The target is a bacterial DUF7768 domain-containing protein, or possibly one domain of it: MRKKVFICSPFRGDMEGNVRKAAAYSRMAVEEGHLPIAPHLLFPQFLNEGIEEERRLGIAMGMELLKGCDEVWVFGEATEGMAAEIAYATEQGKEIIFK

The starting design is an 85-residue minibinder: MTLREVVEKYQRLGVTRENAQQAIEDLMKAMKQEMKEGPDPDFIFRKFIDLINIALKFEQASRGGDKAKMDEVIRKIEALLEELS

Here is the predicted structure of the unmutated complex.
């Protein structure tokens, strides 16, 4: 079975640009034979970042996805959201790879 | 190792190109514990953001073989150790 890799990268700010970058990061994981899990490519399809409850739900669901992954790959520049994910990943014993 | 012990270790040894990766790893582990158990988790969380950026820059400098960028990473680790002492 393929290793599941959580894609940890920026989202807020330049959301369109950050989504394009998340796709590129996900492609890198595919090219190494892994299954990328990228919430920034998934949740905007059906959650509205501008609605506070939906933002909080997306963060919570992202953590649930992270818990199911084998590794966390970190890209870009650190944000508070990324730091929270990395802290959680460390608590869950996940291997963290800085790119 | 506790965060204080990690800080004291690397201030005593000095941060070098040879130990920078280990210093980042030791700090990451100790800060995680300090955020859970320590008296000022918000302060440690802000420094954890800085450490993540240092780790990203370390990886980029190492991959590129860029000595100037690596020296900059070392200086950032030293500054972080000072803020934590």
């Amino acid at each position: 079975m393929r290793k599941k890799v959580f894609i940890c990268s920026p989202f807020r700010g330049d959301m369109e640009g950050n989504v394009r970058k998340a796709a590129a990061y996900s492609r890198m994981a595919v090219e190494e034979g892994h299954l990328p899990i990228a919430p920034h490519l998934l949740f905007p399809q059906f959650l509205n970042e501008g609605i506070e409850e939906e933002r909080r739900l997306g963060i919570a669901m992202g953590m649930e996805l992270l818990k199911g992954c084998d590794e966390v790959w970190v890209f870009g520049e650190a944000t508070e959201g990324m730091a929270a994910e990395i802290a959680y990943a460390t608590e869950q014993g996940k291997e963290i790879i800085f790119k | 190792m506790t965060l204080r012990e990690v800080v004291e270790k690397y201030q005593r040894l000095g941060v070098t190109r040879e130990n920078a990766q280990q210093a980042i790893e030791d700090l990451m582990k100790a800060m995680k514990q300090e955020m859970k158990e320590g008296p000022d988790p918000d302060f440690i969380f802000r420094k954890f953001i800085d450490l993540i950026n240092i780790a990203l820059k370390f990886e980029q400098a190492s991959r590129g073989g860029d000595k100037a960028k690596m020296d900059e990473v070392i200086r950032k680790i030293e500054a972080l150790l000072e803020e934590l002492s």

The site on the target combines a helical face running from Glu80 to Glu91, the hydrophobic strand residues Val74, Phe75, Ile96 and Phe98, and loop residues including Ala78 and Lys99. The binder covers it mainly with helix 3, from Phe45 to Glu59, while helix 2 contributes Met28 and Lys32.

All structures and changes in binding described here are computed, not measured. Each design adds a mutation to the incumbent, the best design so far, and only improvements are carried forward.

Problem. Phe48, on binder helix 3, rests against Ile86 and Ala87 of the target helix. What does F48Y do?

Solution. It is expected to reduce affinity greatly, and no reliable binding pose emerges. Tyrosine adds only a hydroxyl, but burying that polar group against a nonpolar surface is probably costly. Phe48 stays.

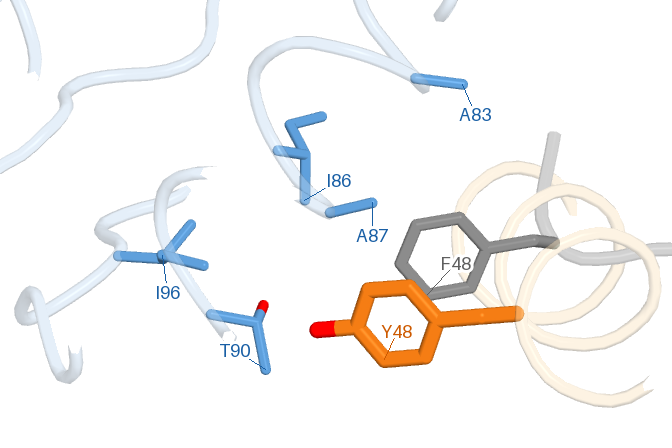
F48Y is shown with the old side chain in gray, the new one in orange, and target residues including Ile86 and Ala87 in blue. Here and below, any dashes link polar atoms that lie close in one sampled model; only those that persist from model to model count as bonds in the text.

Problem. One turn along, the binder's Ile52 sits among target Ala78, Ala83 and Ile86. How does I52E fare?

Solution. The mutation is predicted to be strongly deleterious. The binder can no longer be placed with confidence, likely because a carboxylate would shed its water here without finding a compensating charge.

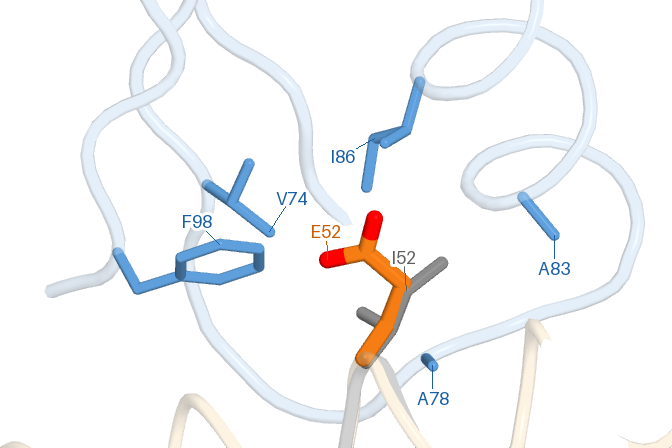
I52E is overlaid on the earlier design's pose, near target Ala78, Ala83 and Ile86.

Problem. Leu56 of binder helix 3 meets the target's Val74, Phe75 and Phe98. What follows from L56M?

Solution. This change is expected to reduce affinity sharply, and it leaves the pose uncertain. Methionine is also hydrophobic, but its longer, more flexible chain may fit these strand residues less snugly.

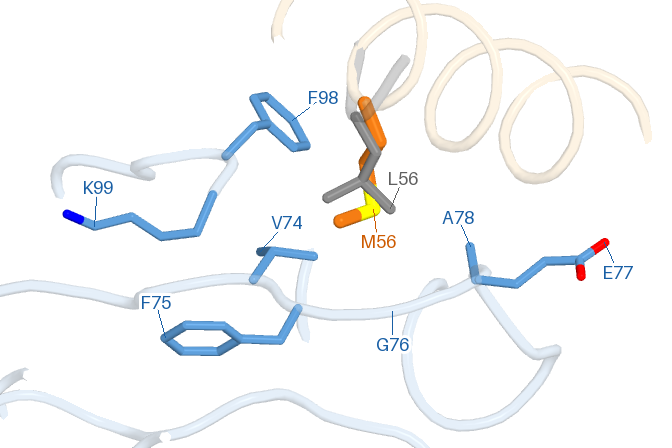
L56M appears beside target Val74, Phe75 and Phe98.

Problem. With binder Leu56 still against the same strand residues, what is the effect of its isomer, in L56I?

Solution. It too is predicted to be highly deleterious, with no dependable pose. Isoleucine branches closer to the backbone, which suggests that this position depends on shape as well as hydrophobicity.

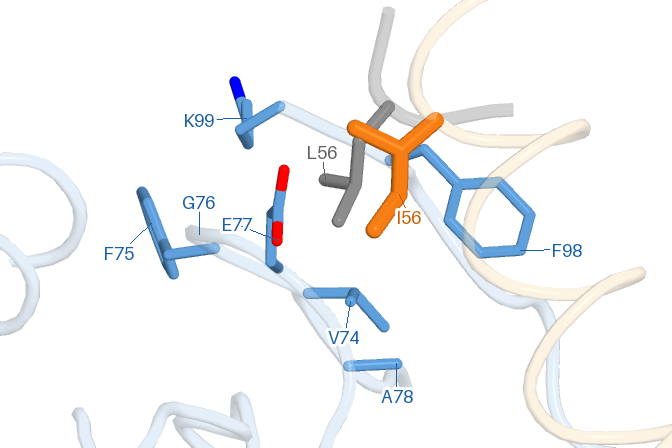
L56I is drawn with target residues including Val74, Phe75 and Phe98.

Problem. Farther along helix 3, binder Glu59 lies against target Phe98 and Lys99. How does E59S compare?

Solution. E59S is expected to enhance affinity, and this design becomes the incumbent. Ser59 still touches target Phe98 and now hydrogen-bonds to its backbone. Binder Gln60 also gains a hydrogen bond to the backbone of target Lys99, and binder Lys32 reaches target Glu91. A short polar side chain plausibly lets the helix settle within bonding distance of the target backbone.

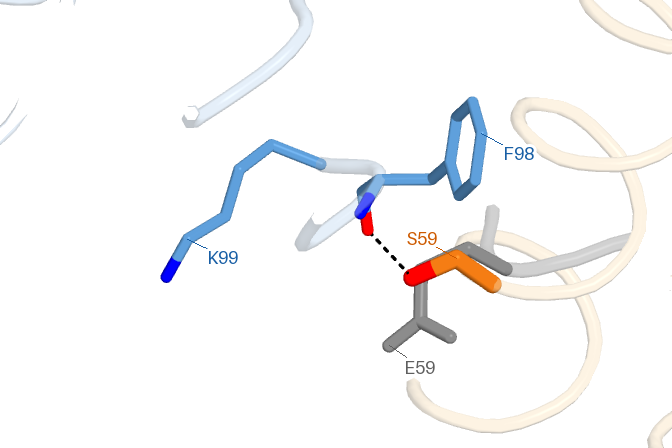
E59S is shown next to target Phe98 and Lys99.

Problem. Ala55, on binder helix 3, touches the ring of target Phe98. What happens with A55Y?

Solution. The mutation is predicted to be severely deleterious, and the complex has no trustworthy pose. A space that suits a methyl group probably cannot hold an aromatic ring.

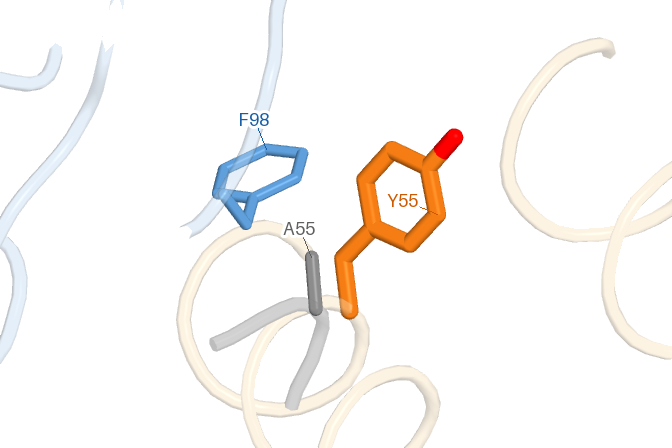
A55Y is shown with target Phe98.

Problem. Binder Leu56 still contacts target Val74, Phe75 and Phe98. What does L56A do now that the binder carries Ser59?

Solution. It is expected to reduce affinity greatly. Ala56 only grazes target Phe98, and binder Gln60 loses its hydrogen bond to target Lys99. Alanine likely leaves a hollow that leucine fills well.

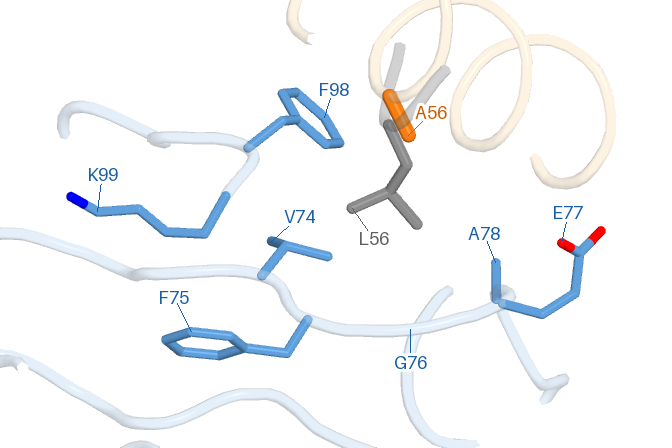
L56A appears near target Val74, Phe75, Phe98 and Lys99.

Problem. On binder helix 2, Lys32 lies along target Ala87, Thr90 and Glu91. What is the result of K32Y?

Solution. K32Y is predicted to be beneficial and joins E59S in the incumbent. Tyr32 touches the same target residues, so the contacts alone do not explain the gain. An uncharged, less flexible side chain may sit better on this partly polar patch.

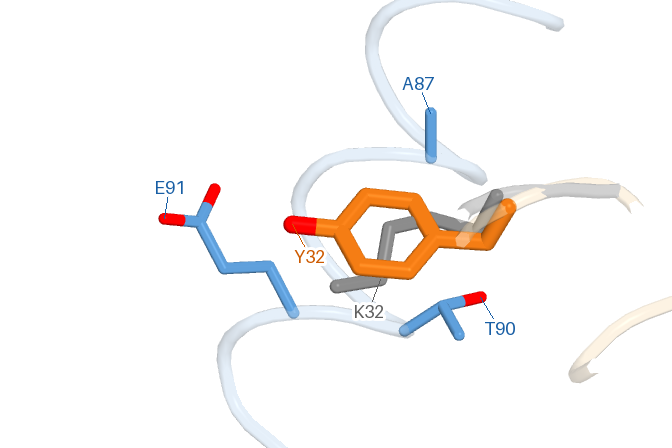
K32Y is drawn against target Ala87, Thr90 and Glu91.

Problem. Ile54 of binder helix 3 makes no lasting contact with the target. Does I54H matter?

Solution. It is expected to enhance affinity and is carried forward. His54 makes no lasting contact either, so any effect is presumably indirect, and the interface offers no explanation.

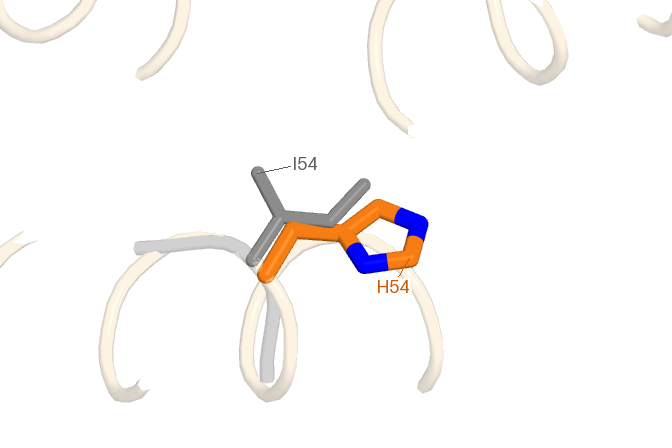
I54H is shown with no target residue near enough to draw.

Problem. The methyl group of binder Ala55 remains against target Phe98. How does A55E fare?

Solution. A55E is predicted to be strongly deleterious. Glu55 still touches target Phe98, but binder Ser59 loses its hydrogen bond there, and binder Leu56 parts from target Glu77. New contacts, from binder Ile49 to target Ala83 and binder Arg63 to the backbone of target Lys99, do not compensate. As with tyrosine, extra bulk probably disturbs a close fit.

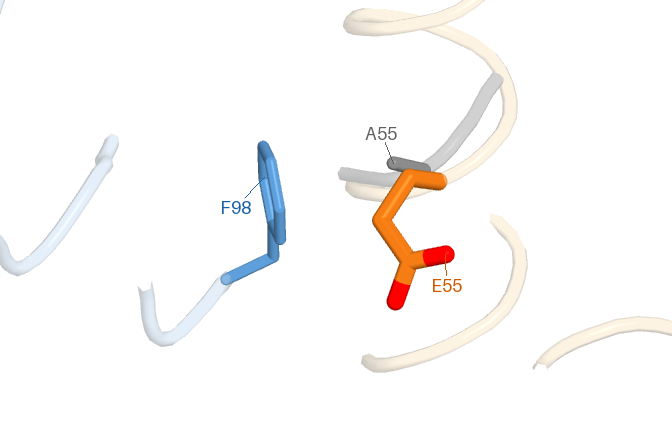
A55E appears beside target Phe98.

Problem. Glu25, on binder helix 2, has no consistent partner on the target. What does the charge reversal E25K bring?

Solution. It is predicted to be neutral, so the incumbent stands. Lys25 forms a salt bridge with target Glu95, but such a pair may gain little over the interactions each residue has with water.

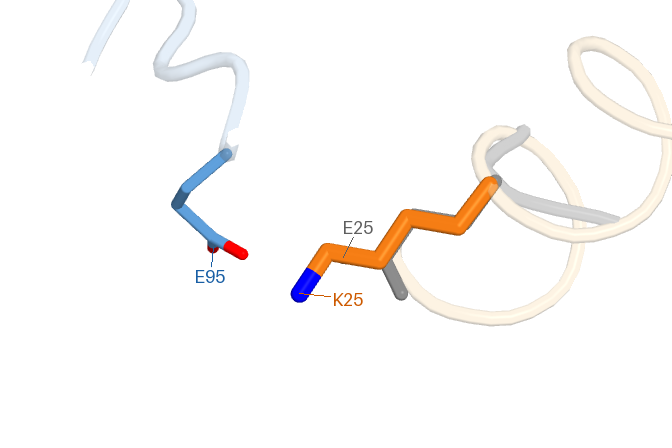
E25K is shown with target Glu95.

Problem. Gln60 of binder helix 3 hydrogen-bonds to the backbone of target Lys99. What follows from Q60K?

Solution. Affinity is expected to stay about the same, and Gln60 is retained. Lys60 has no persistent target contact, while binder Ile49 picks up target Ala83. Either the lost bond is worth little or the new packing offsets it.

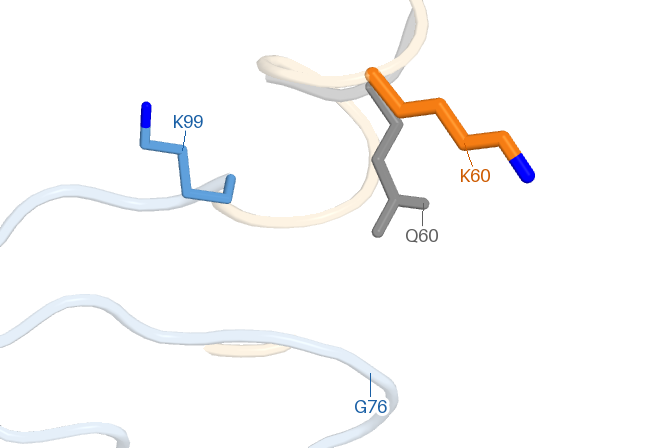
Q60K is drawn near target Gly76 and Lys99.

Problem. Binder Phe48 now covers target Ala83, Ile86 and Ala87. What is the effect of F48P?

Solution. The mutation is expected to reduce affinity sharply. Pro48 fails to engage the target, and binder Phe45 loses target Ala83. Removing the ring probably costs hydrophobic packing, and proline, which lacks a backbone NH, may also distort helix 3.

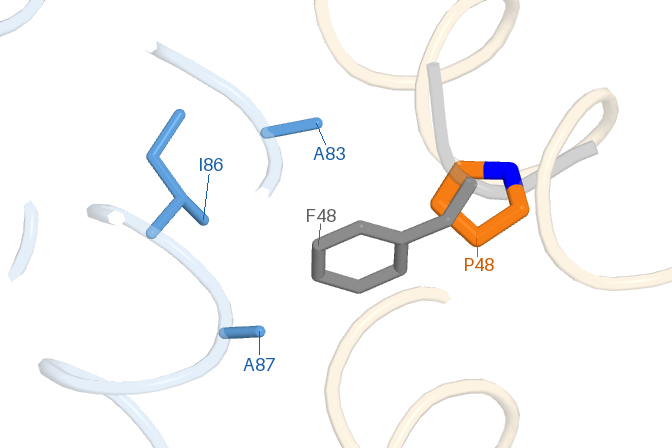
F48P appears opposite target Ala83, Ile86 and Ala87.

Problem. Met28 extends from binder helix 2 to target Ile96 and Phe98. How does M28S compare?

Solution. It is predicted to be deleterious. Ser28 keeps no regular contact with the target, although binder Ile52 gains one with target Phe98. Serine seems too short and polar to cover this hydrophobic strand.

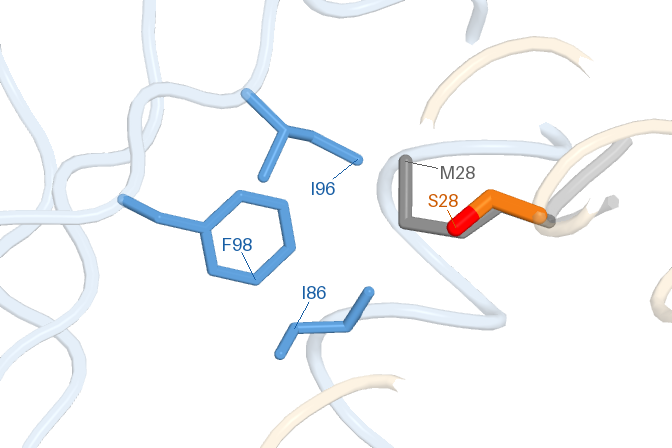
M28S is shown with target Ile86, Ile96 and Phe98.

Problem. The incumbent's Tyr32 rests on target Ala87, Thr90 and Glu91. What does Y32V do?

Solution. Y32V is expected to enhance affinity, giving a new incumbent. Val32 keeps the same partners, while binder Lys36 gains a salt bridge with target Glu91. Binder Phe45 and Ile52 also reach target Ala84 and Phe98, respectively. The compact side chain may let both helices seat more closely.

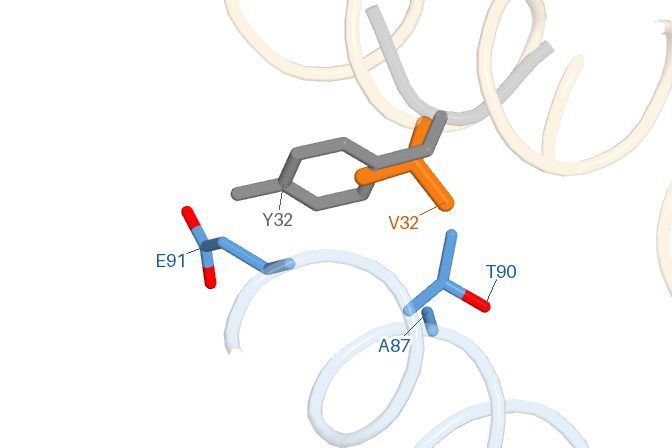
Y32V is drawn beside target Ala87, Thr90 and Glu91.

Problem. Binder Ile52 now nestles among target Ala78, Ile86 and Phe98. What happens with I52F?

Solution. It is predicted to be highly deleterious. Phe52 keeps those neighbors and adds target Val74, Met82 and Ala83. The wider contact may reflect crowding, with a rigid ring wedged into a space suited to isoleucine.

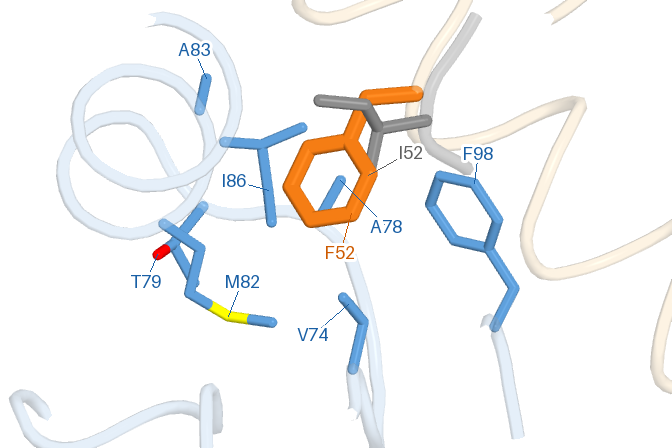
I52F appears among target Val74, Ala78, Met82, Ala83, Ile86 and Phe98.

Problem. Binder Val32 contacts target Ala87, Thr90 and Glu91. How does V32F fare?

Solution. It is expected to reduce affinity greatly, so Val32 stays. Phe32 touches the same residues, but the salt bridge from binder Lys36 to target Glu91 disappears, as does the contact of binder Phe45 with target Ala84. Both were also absent with tyrosine, suggesting that a ring props the helices apart. Phenylalanine also lacks the hydroxyl that may have helped tyrosine on this partly polar patch.

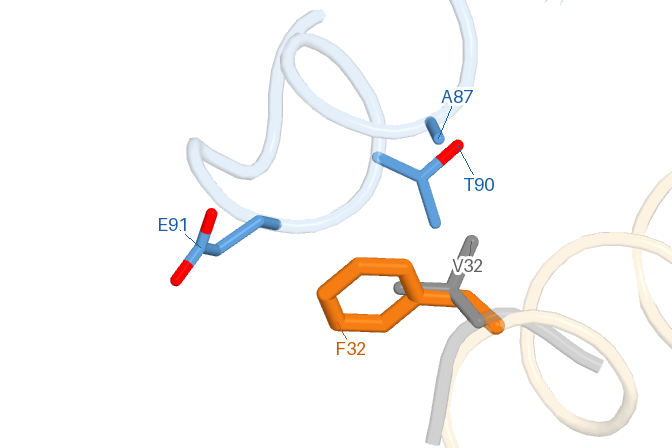
V32F is shown against target Ala87, Thr90 and Glu91.

The best design overall is K32V+I54H+E59S. It has a confidently modelled interface, and the combination is expected to enhance affinity greatly over the start.

Its sequence is: MTLREVVEKYQRLGVTRENAQQAIEDLMKAMVQEMKEGPDPDFIFRKFIDLINHALKFSQASRGGDKAKMDEVIRKIEALLEELS

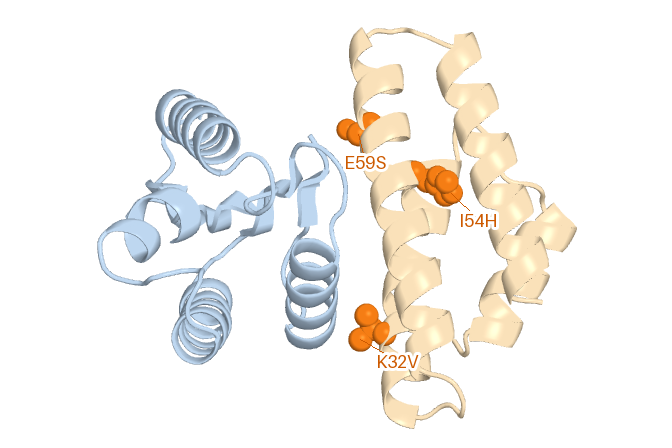
The final complex is shown with the target in pale blue, the binder in pale orange, and side chains that differ from the start as orange spheres.

For this target, the predictions favor a closely fitted hydrophobic face on binder helix 3: phenylalanine at 48 against the target helix, isoleucine at 52 between helix and strand, leucine at 56 on the strands, and a small alanine at 55 against target Phe98. Binder Met28 extends that face with a long nonpolar side chain. Binder Phe45, Ile49 and Asn53, the last hydrogen-bonded to the backbone of target Ala78, also take part, though their preferences are untested.

Around this core, the predictions prefer compact binder residues, with valine at 32 on the target helix and serine at 59 bonded to the target backbone. Histidine is favored at 54 for unclear reasons, while lysine at 25 or 60 makes little predicted difference. The changes to avoid are polar groups or proline in the core, added bulk at 52 or 55, phenylalanine at 32, truncation at 28 or 56, and even conservative reshaping of binder Leu56.